Mutational analysis of a minibinder against ribosomal protein eL18

The binder covered a surface of large ribosomal subunit protein eL18, from a Euryarchaeota archaeon, where arginine-bearing helices met a short strand and loop near the C-terminus. The binder itself was a 73-residue, three-helix protein. All structures and binding outcomes were computed rather than measured.

Target sequence: MPIPLKTNPELDRTVRELKALSREHGAPIWRAVAERLAGPRRNWPEVNLSRVARHAPKGSTVVVPGVLLSSGTLSVPITVGAFRASGAARRKVEAAGGHALSLLDFARQHPKGAGVRILG

Starting binder sequence: MSEETKKEIEKLLDEQLDLAVKIIEKIAKEETGGDEETISEYFNPDGDTKYKLAKIYSKLAKINYKIEKLINQ

Predicted structure:
């Protein structure tokens, strides 16, 4: 039972570390992502793979400041980072030759956020 | 560098990034009519996008100057 803003230490750490990464690299995108996560959970984007496929070309990098869901088909390799991802979503991304990363791992691989698309 | 100075720099960087996020989102929303998929381009501005952000950079430059002074003392 995660009540995200009161007692979720994983969320709190993710928000703090994204803000630290933003300070370290001068990258406002990670502060923007952190602030979306720190806001009310009802406002978190829930992004299906059909939306990823529609907006992200082959080889692109996409960050979801919320939840990645598995509805739809992904047939090209995309690197996607999300705070939550369903098991089915992870499998579909990997099966298409892409990578489904935790949000922090994603941000650390793209510390300046160059070329990163925000969905949600 | 003292802990007090590190905390001061961190505070100024937070202020700078907070302003940058607010400014970027405001300008992106005005320019795109709120299309969230194109707002991402404003977080990595170059060319014309950087020009559109220029009027706000004066506030950020003042914060940058304070940070440079603390780093170089």
């Amino acid at each position: 039972m995660p009540i995200p803003l009161k007692t979720n230490p994983e969320l709190d750490r993710t928000v703090r570390e994204l803000k630290a990464l933003s300070r370290e690299h001068g990258a406002p995108i990670w502060r923007a992502v952190a602030e979306r996560l720190a806001g009310p959970r009802r406002n978190w984007p829930e992004v299906n793979l059909s939306r990823v496929a529609r907006h992200a070309p082959k080889g692109s990098t996409v960050v979801v400041p919320g939840v990645l869901l598995s509805s739809g088909t992904l047939s090209v390799p995309i690197t996607v980072g999300a705070f939550r991802a369903s098991g089915a979503a992870r499998r579909k991304v990997e099966a298409a030759g892409g990578h489904a990363l935790s949000l922090l791992d994603f941000a650390r691989q793209h510390p300046k956020g160059a070329g990163v698309r925000i969905l949600g | 560098m003292s802990e007090e100075t590190k905390k001061e720099i961190e505070k100024l960087l937070d202020e700078q990034l907070d302003l940058a996020v607010k400014i970027i989102e405001k300008i992106a929303k005005e320019e795109t009519g709120g299309d969230e998929e194109t707002i991402s381009e404003y977080f990595n501005p170059d060319g014309d996008t950087k020009y559109k952000l220029a009027k706000i950079y004066s506030k950020l430059a003042k914060i940058n100057y304070k940070i440079e002074k603390l780093i170089n003392q």

Initially, the binder's first helix lay along target Arg23, Pro28 and Arg31, while its second helix and following loop reached target Ile118 and Gly113. Each mutant was made from, and compared with, the best design so far.

1. In the presence of Glu36Tyr/Glu37His, predicted binding appeared unaffected. Binder Glu36, in the second helix, had only grazed the target, whereas tyrosine hydrogen-bonded to target Arg36 and rested against Ile118. Binder His37 exchanged a salt bridge with target Arg51 for a hydrogen bond to His55. Gains and losses may have cancelled, and the starting design was retained.

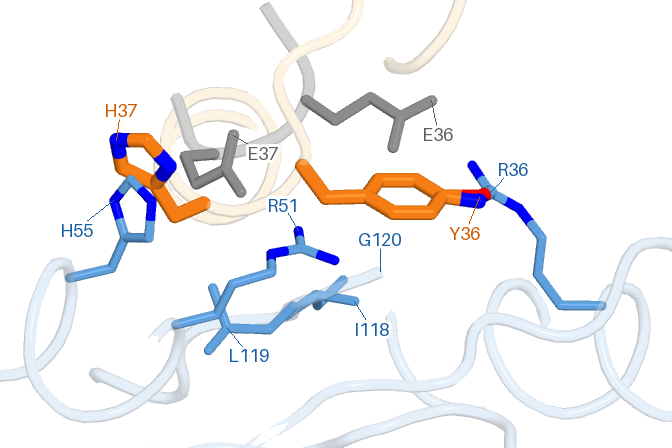
Glu36Tyr/Glu37His near target Arg36, Arg51, His55 and Ile118, with old side chains gray, new ones orange and target residues blue. Dashes in these pictures mark polar contacts in a single prediction; the text counts only contacts that most of the models share.

2. The computed outcome for Glu68Leu was positive for binding. Neither side chain at this third-helix position touched the target steadily, so the effect was presumably indirect. Binder Pro45 gained contact with target Lys112 and Ala114, while some packing by the first two helices was lost. The mutation was carried forward.

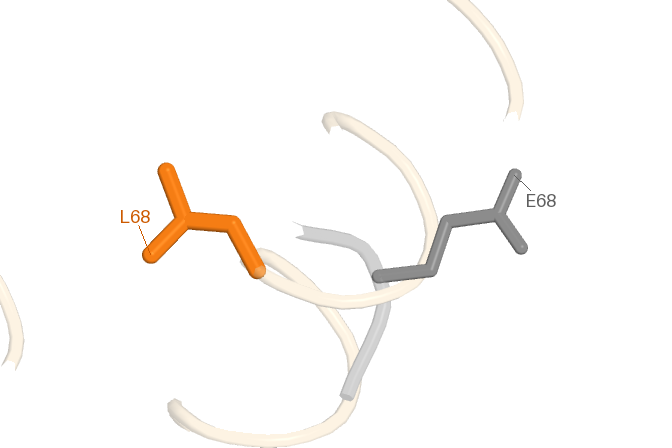
Glu68Leu, with the old binder laid onto the new pose and no target residue close enough to draw.

3. Pro45Gln was, on my reading of the prediction, a large loss for binding. The binder's loop proline had rested against target Lys112 and Ala114; with glutamine, the complex could not be modelled with confidence. A long polar side chain may have fitted poorly here, but the cause remained uncertain. The mutant was discarded.

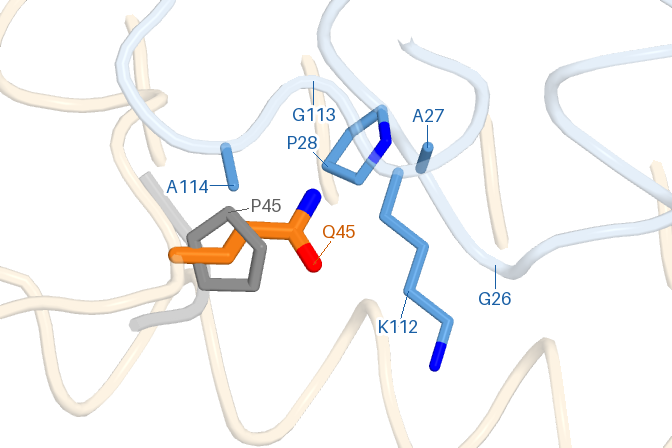
Pro45Gln near target Pro28, Lys112, Gly113 and Ala114.

4. In silico, Val21Thr/Glu37Asp was expected to lower affinity. In the binder's first helix, Thr21 kept valine's contacts with target Arg31 and Ala32 but lost Pro28. Binder Glu37 had by now paired with target Arg117, and the shorter aspartate hydrogen-bonded to His55 instead. Either change could have been responsible, and neither was kept.

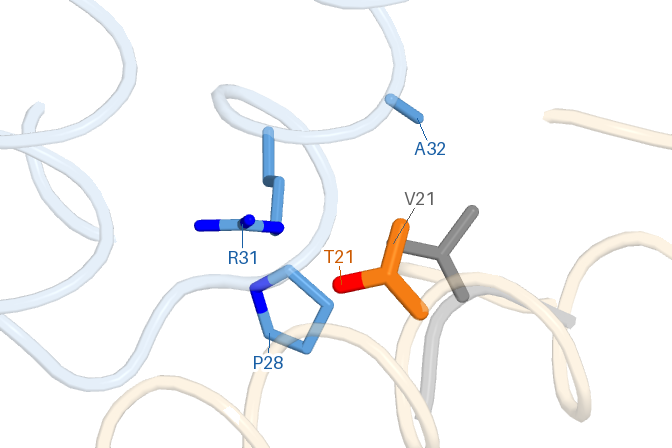
Val21Thr beside target Pro28, Arg31 and Ala32.

5. Compared with the best design so far, the binder carrying Val21Thr/Asn44His showed a large loss of predicted affinity. Thr21 preserved valine's contacts this time. In the binder's loop, Asn44 had hydrogen-bonded to the backbone of target Gly115, and histidine added bonds to those of Gly113 and Val116. Packing was rearranged elsewhere, but the contacts did not explain so large a decline. The pair was dropped.

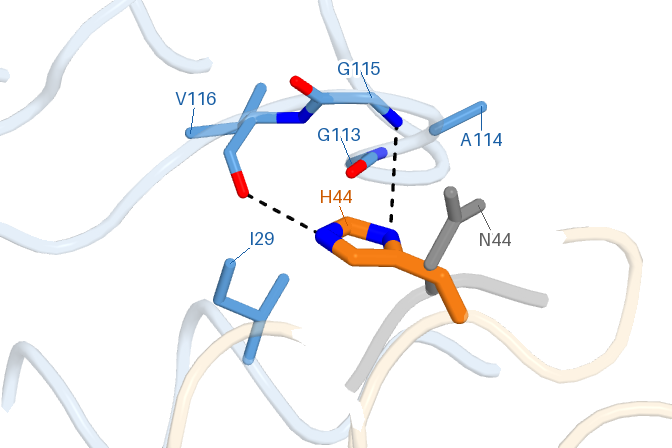
Asn44His beside target Gly113, Ala114, Gly115 and Val116.

6. With Tyr65Asn present, modelled binding appeared enhanced. The tyrosine, in the binder's third helix, had leaned on target Arg23 and Glu24, whereas asparagine hydrogen-bonded to the Glu24 backbone. A small polar group probably suited this charged helix end better than a bulky ring. The mutation was retained.

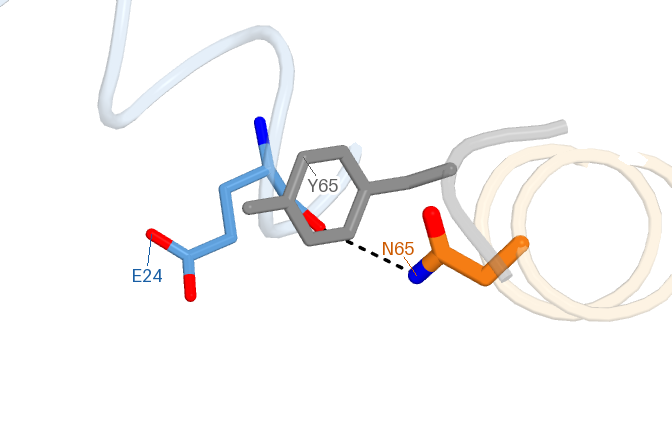
Tyr65Asn beside target Glu24, with the old binder laid onto the new pose.

7. Computed against the best design so far, Val21Thr/Lys29Glu was positive for binding. Binder Thr21 again lost target Pro28, and first-helix position 29 had no stable contact before or after. Elsewhere, binder Asp18 paired with target Lys19, and binder Ala54 reached Pro28. Replacing lysine with glutamate may have favored approach to this basic surface, although that effect was not isolated. Both mutations were carried forward.

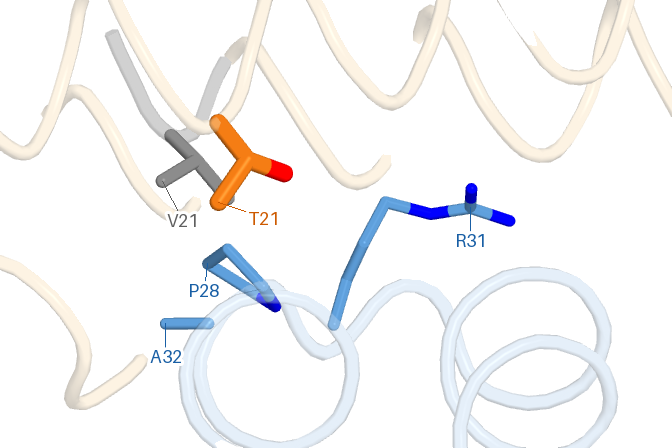
Val21Thr near target Pro28, Arg31 and Ala32.

8. As I read the prediction, Asp18Gln/Glu25Leu was a non-event for binding. In the first helix, binder Asp18 had formed salt bridges with target Lys19 and Arg31 but lay close to the like-charged Glu35. Glutamine gave up both the attraction and the repulsion, which may have balanced. Binder Leu25 lost glutamate's marginal contact with target Ala32. Neither mutation was adopted.

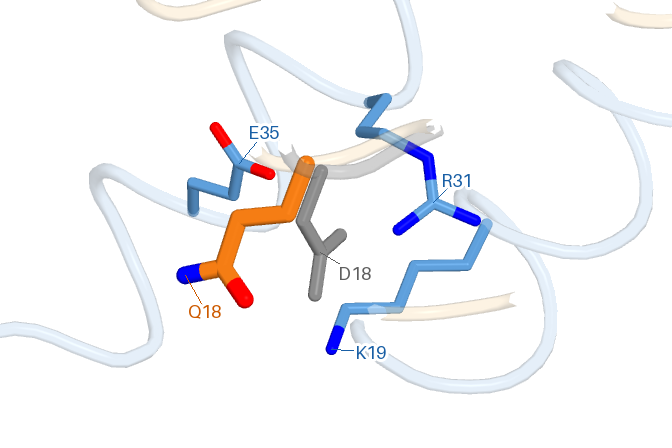
Asp18Gln near target Lys19, Arg31 and Glu35.

9. In silico, Phe43His was predicted to lower affinity sharply. From the second helix, binder Phe43 had covered a hydrophobic patch formed by target Pro28, Ile29, Ala32 and Ile118. Histidine touched only Ile29, suggesting that its smaller, more polar ring could not fill the site. Phenylalanine was kept.

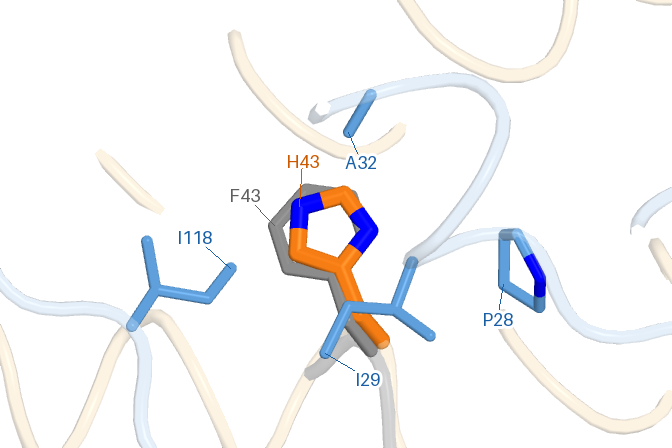
Phe43His at target Pro28, Ile29, Ala32 and Ile118.

10. Relative to the best design so far, the binder carrying Phe43Tyr showed essentially no change in predicted affinity. Tyrosine preserved phenylalanine's contacts across the hydrophobic patch, as its shared six-membered ring would suggest. The added hydroxyl made no hydrogen bond to the target, and the mutation was not adopted.

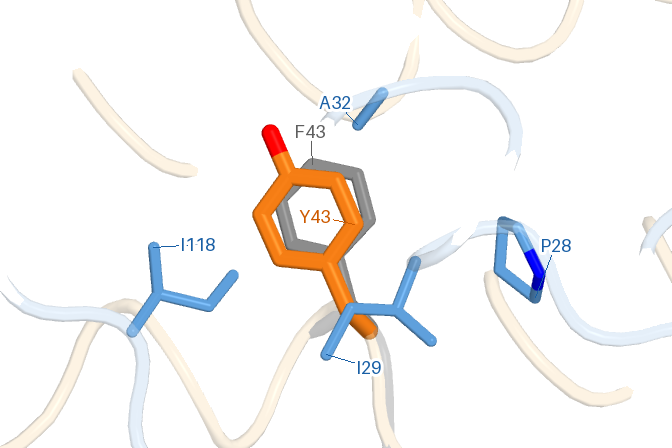
Phe43Tyr at target Pro28, Ile29, Ala32 and Ile118.

11. In the presence of Asp18Asn/Thr21Val, predicted binding appeared enhanced. Binder Asn18 gave up aspartate's salt bridges but hydrogen-bonded to target Arg31, without a charge to repel Glu35. The restored binder Val21 regained target Pro28, a natural partner for a nonpolar side chain. Either or both may have helped, and both were carried forward.

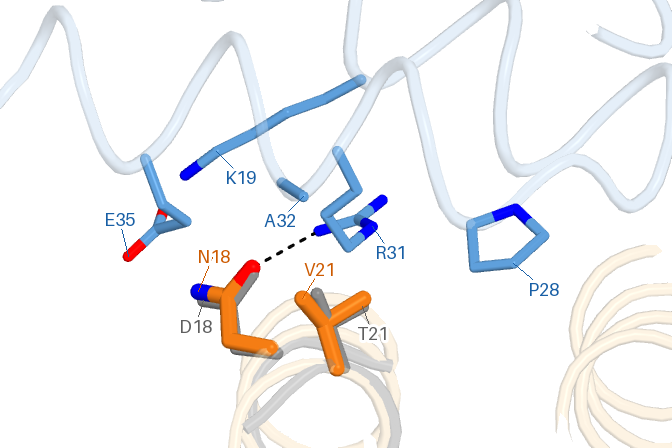
Asp18Asn/Thr21Val near target Lys19, Pro28, Arg31, Ala32 and Glu35.

12. The computed outcome for Glu36Asp was flat for binding. Binder Glu36 now formed a salt bridge with target Arg51 and a hydrogen bond to the Gly120 backbone. The shorter aspartate kept only the salt bridge, implying that the hydrogen bond mattered little. Glutamate remained.

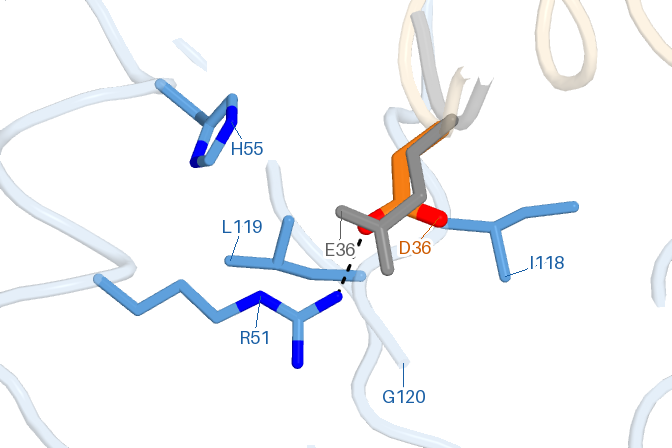
Glu36Asp near target Arg51, His55 and Gly120.

13. Phe43Tyr, tested in the updated background, was in my view a large predicted loss for binding. The ring still covered the hydrophobic patch, but binder Asp14 lost its salt bridge to target Lys19, and binder Asp14 and Asn18 both lost hydrogen bonds to target Arg31. Since tyrosine had been tolerated earlier, its cost seemed to depend on context, perhaps through a shift of the first helix. It was rejected.

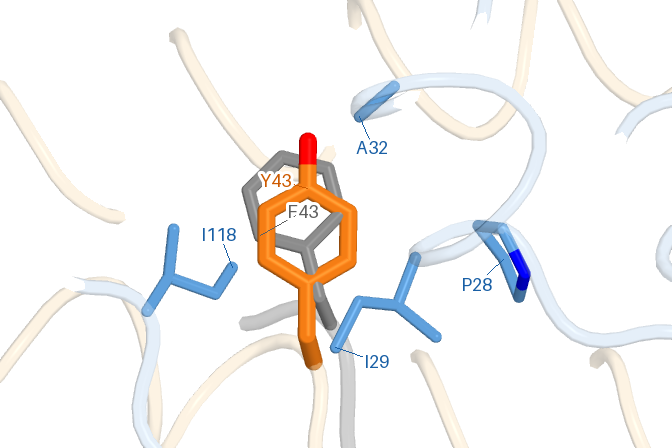
Phe43Tyr among target Pro28, Ile29, Ala32 and Ile118.

14. In silico, Ala54Ile was not expected to alter affinity. Both side chains reached target Pro28 from the binder's third helix. The extra bulk found no new partner, and additional contacts by binder Asn18 and Pro45 brought no evident benefit. Alanine was retained.

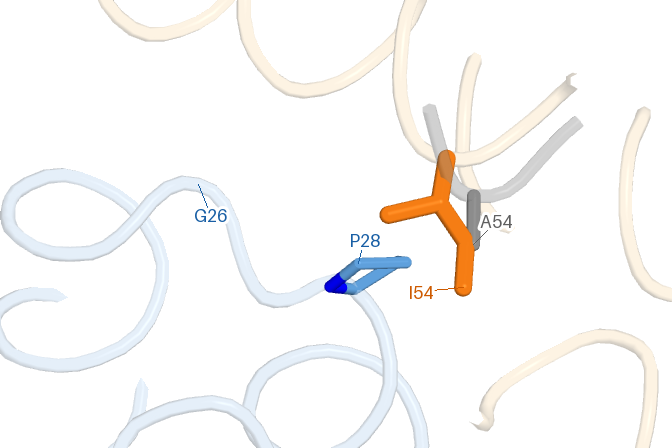
Ala54Ile near target Gly26 and Pro28.

15. In comparison with the best design so far, the binder carrying Ile24Leu/Glu36Val showed about the same predicted affinity. Binder Leu24, in the first helix, met target Pro28 as isoleucine had. Binder Val36 traded the polar bonds to target Arg51 and Gly120 for packing against His55 and Leu119, suggesting that the salt bridge was replaceable. The pair was not kept.

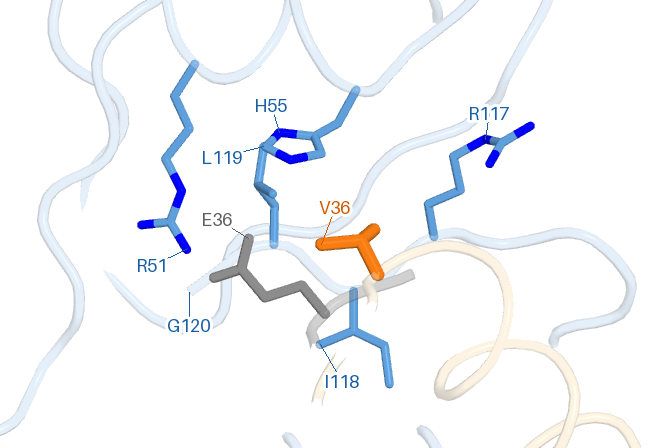
Glu36Val near target Arg51, His55, Leu119 and Gly120.

16. With Asn64Asp/Leu68Gln present, modelled binding appeared greatly diminished. In the third helix, binder Asn64 had hydrogen-bonded to target Arg23, and binder Leu68 had come to lie against the same arginine. Neither replacement held a contact, despite aspartate's complementary charge, and the first helix lost hydrogen bonds to target Arg31. The two effects could not be separated, and both mutations were discarded.

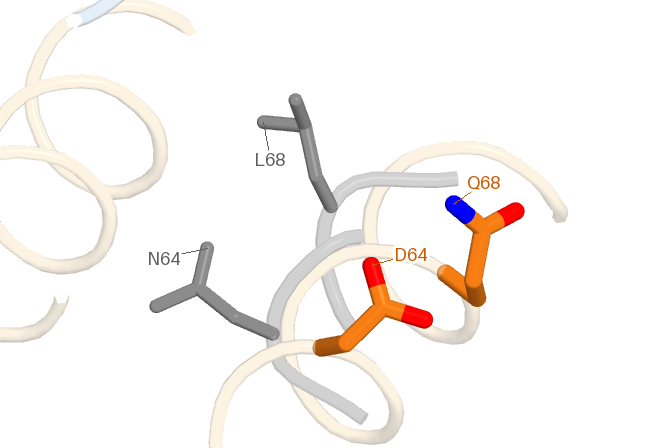
Asn64Asp/Leu68Gln, with the old binder laid onto the new pose and no target residue close enough to draw.

17. Computed against the best design so far, Pro45Gly was flat for binding. Glycine lost proline's contacts with target Lys112 and Ala114, and binder Asn44 also left Ala114. This packing therefore seemed dispensable, so the earlier glutamine result may have reflected that side chain or its different background. Proline was kept.

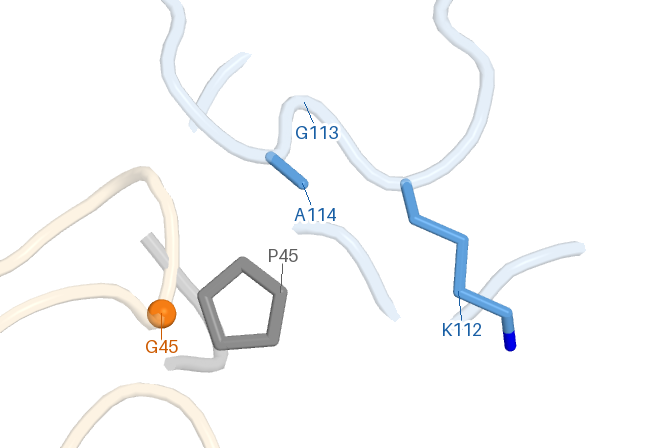
Pro45Gly near target Lys112, Gly113 and Ala114.

The best design overall was mutant 11, which differed from the start by Asp18Asn/Lys29Glu/Tyr65Asn/Glu68Leu. Its interface was modelled with confidence, and its predicted binding was far better than that of the starting design.

Final binder sequence: MSEETKKEIEKLLDEQLNLAVKIIEKIAEEETGGDEETISEYFNPDGDTKYKLAKIYSKLAKINNKILKLINQ

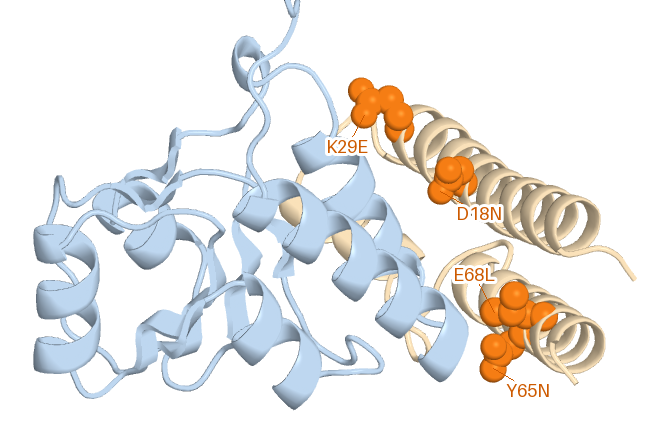
The final complex, with the target pale blue, the binder pale orange and side chains differing from the start shown as orange spheres.

Overall, the predictions favored a nonpolar center with polar contacts around it. Phenylalanine at binder position 43 covered target Pro28, Ile29, Ala32 and Ile118, supported by binder Val21, Ile24 and Ala54 around Pro28. Target Arg31 was held by binder Asp14, a neutral amide at position 18 and the unmutated Tyr57. Near target Arg23, the predictions favored small polar asparagines at binder positions 64 and 65 and leucine at 68. Glutamate at binder position 29 accompanied an improvement without touching the target, while binder positions 36 and 54 tolerated varied side chains.

The predictions argued against histidine at binder position 43, tyrosine there in the final background, and glutamine at 45. They also disfavored Asn64Asp/Leu68Gln, and Val21Thr paired with either Glu37Asp or Asn44His, although no single mutation in those pairs could be blamed.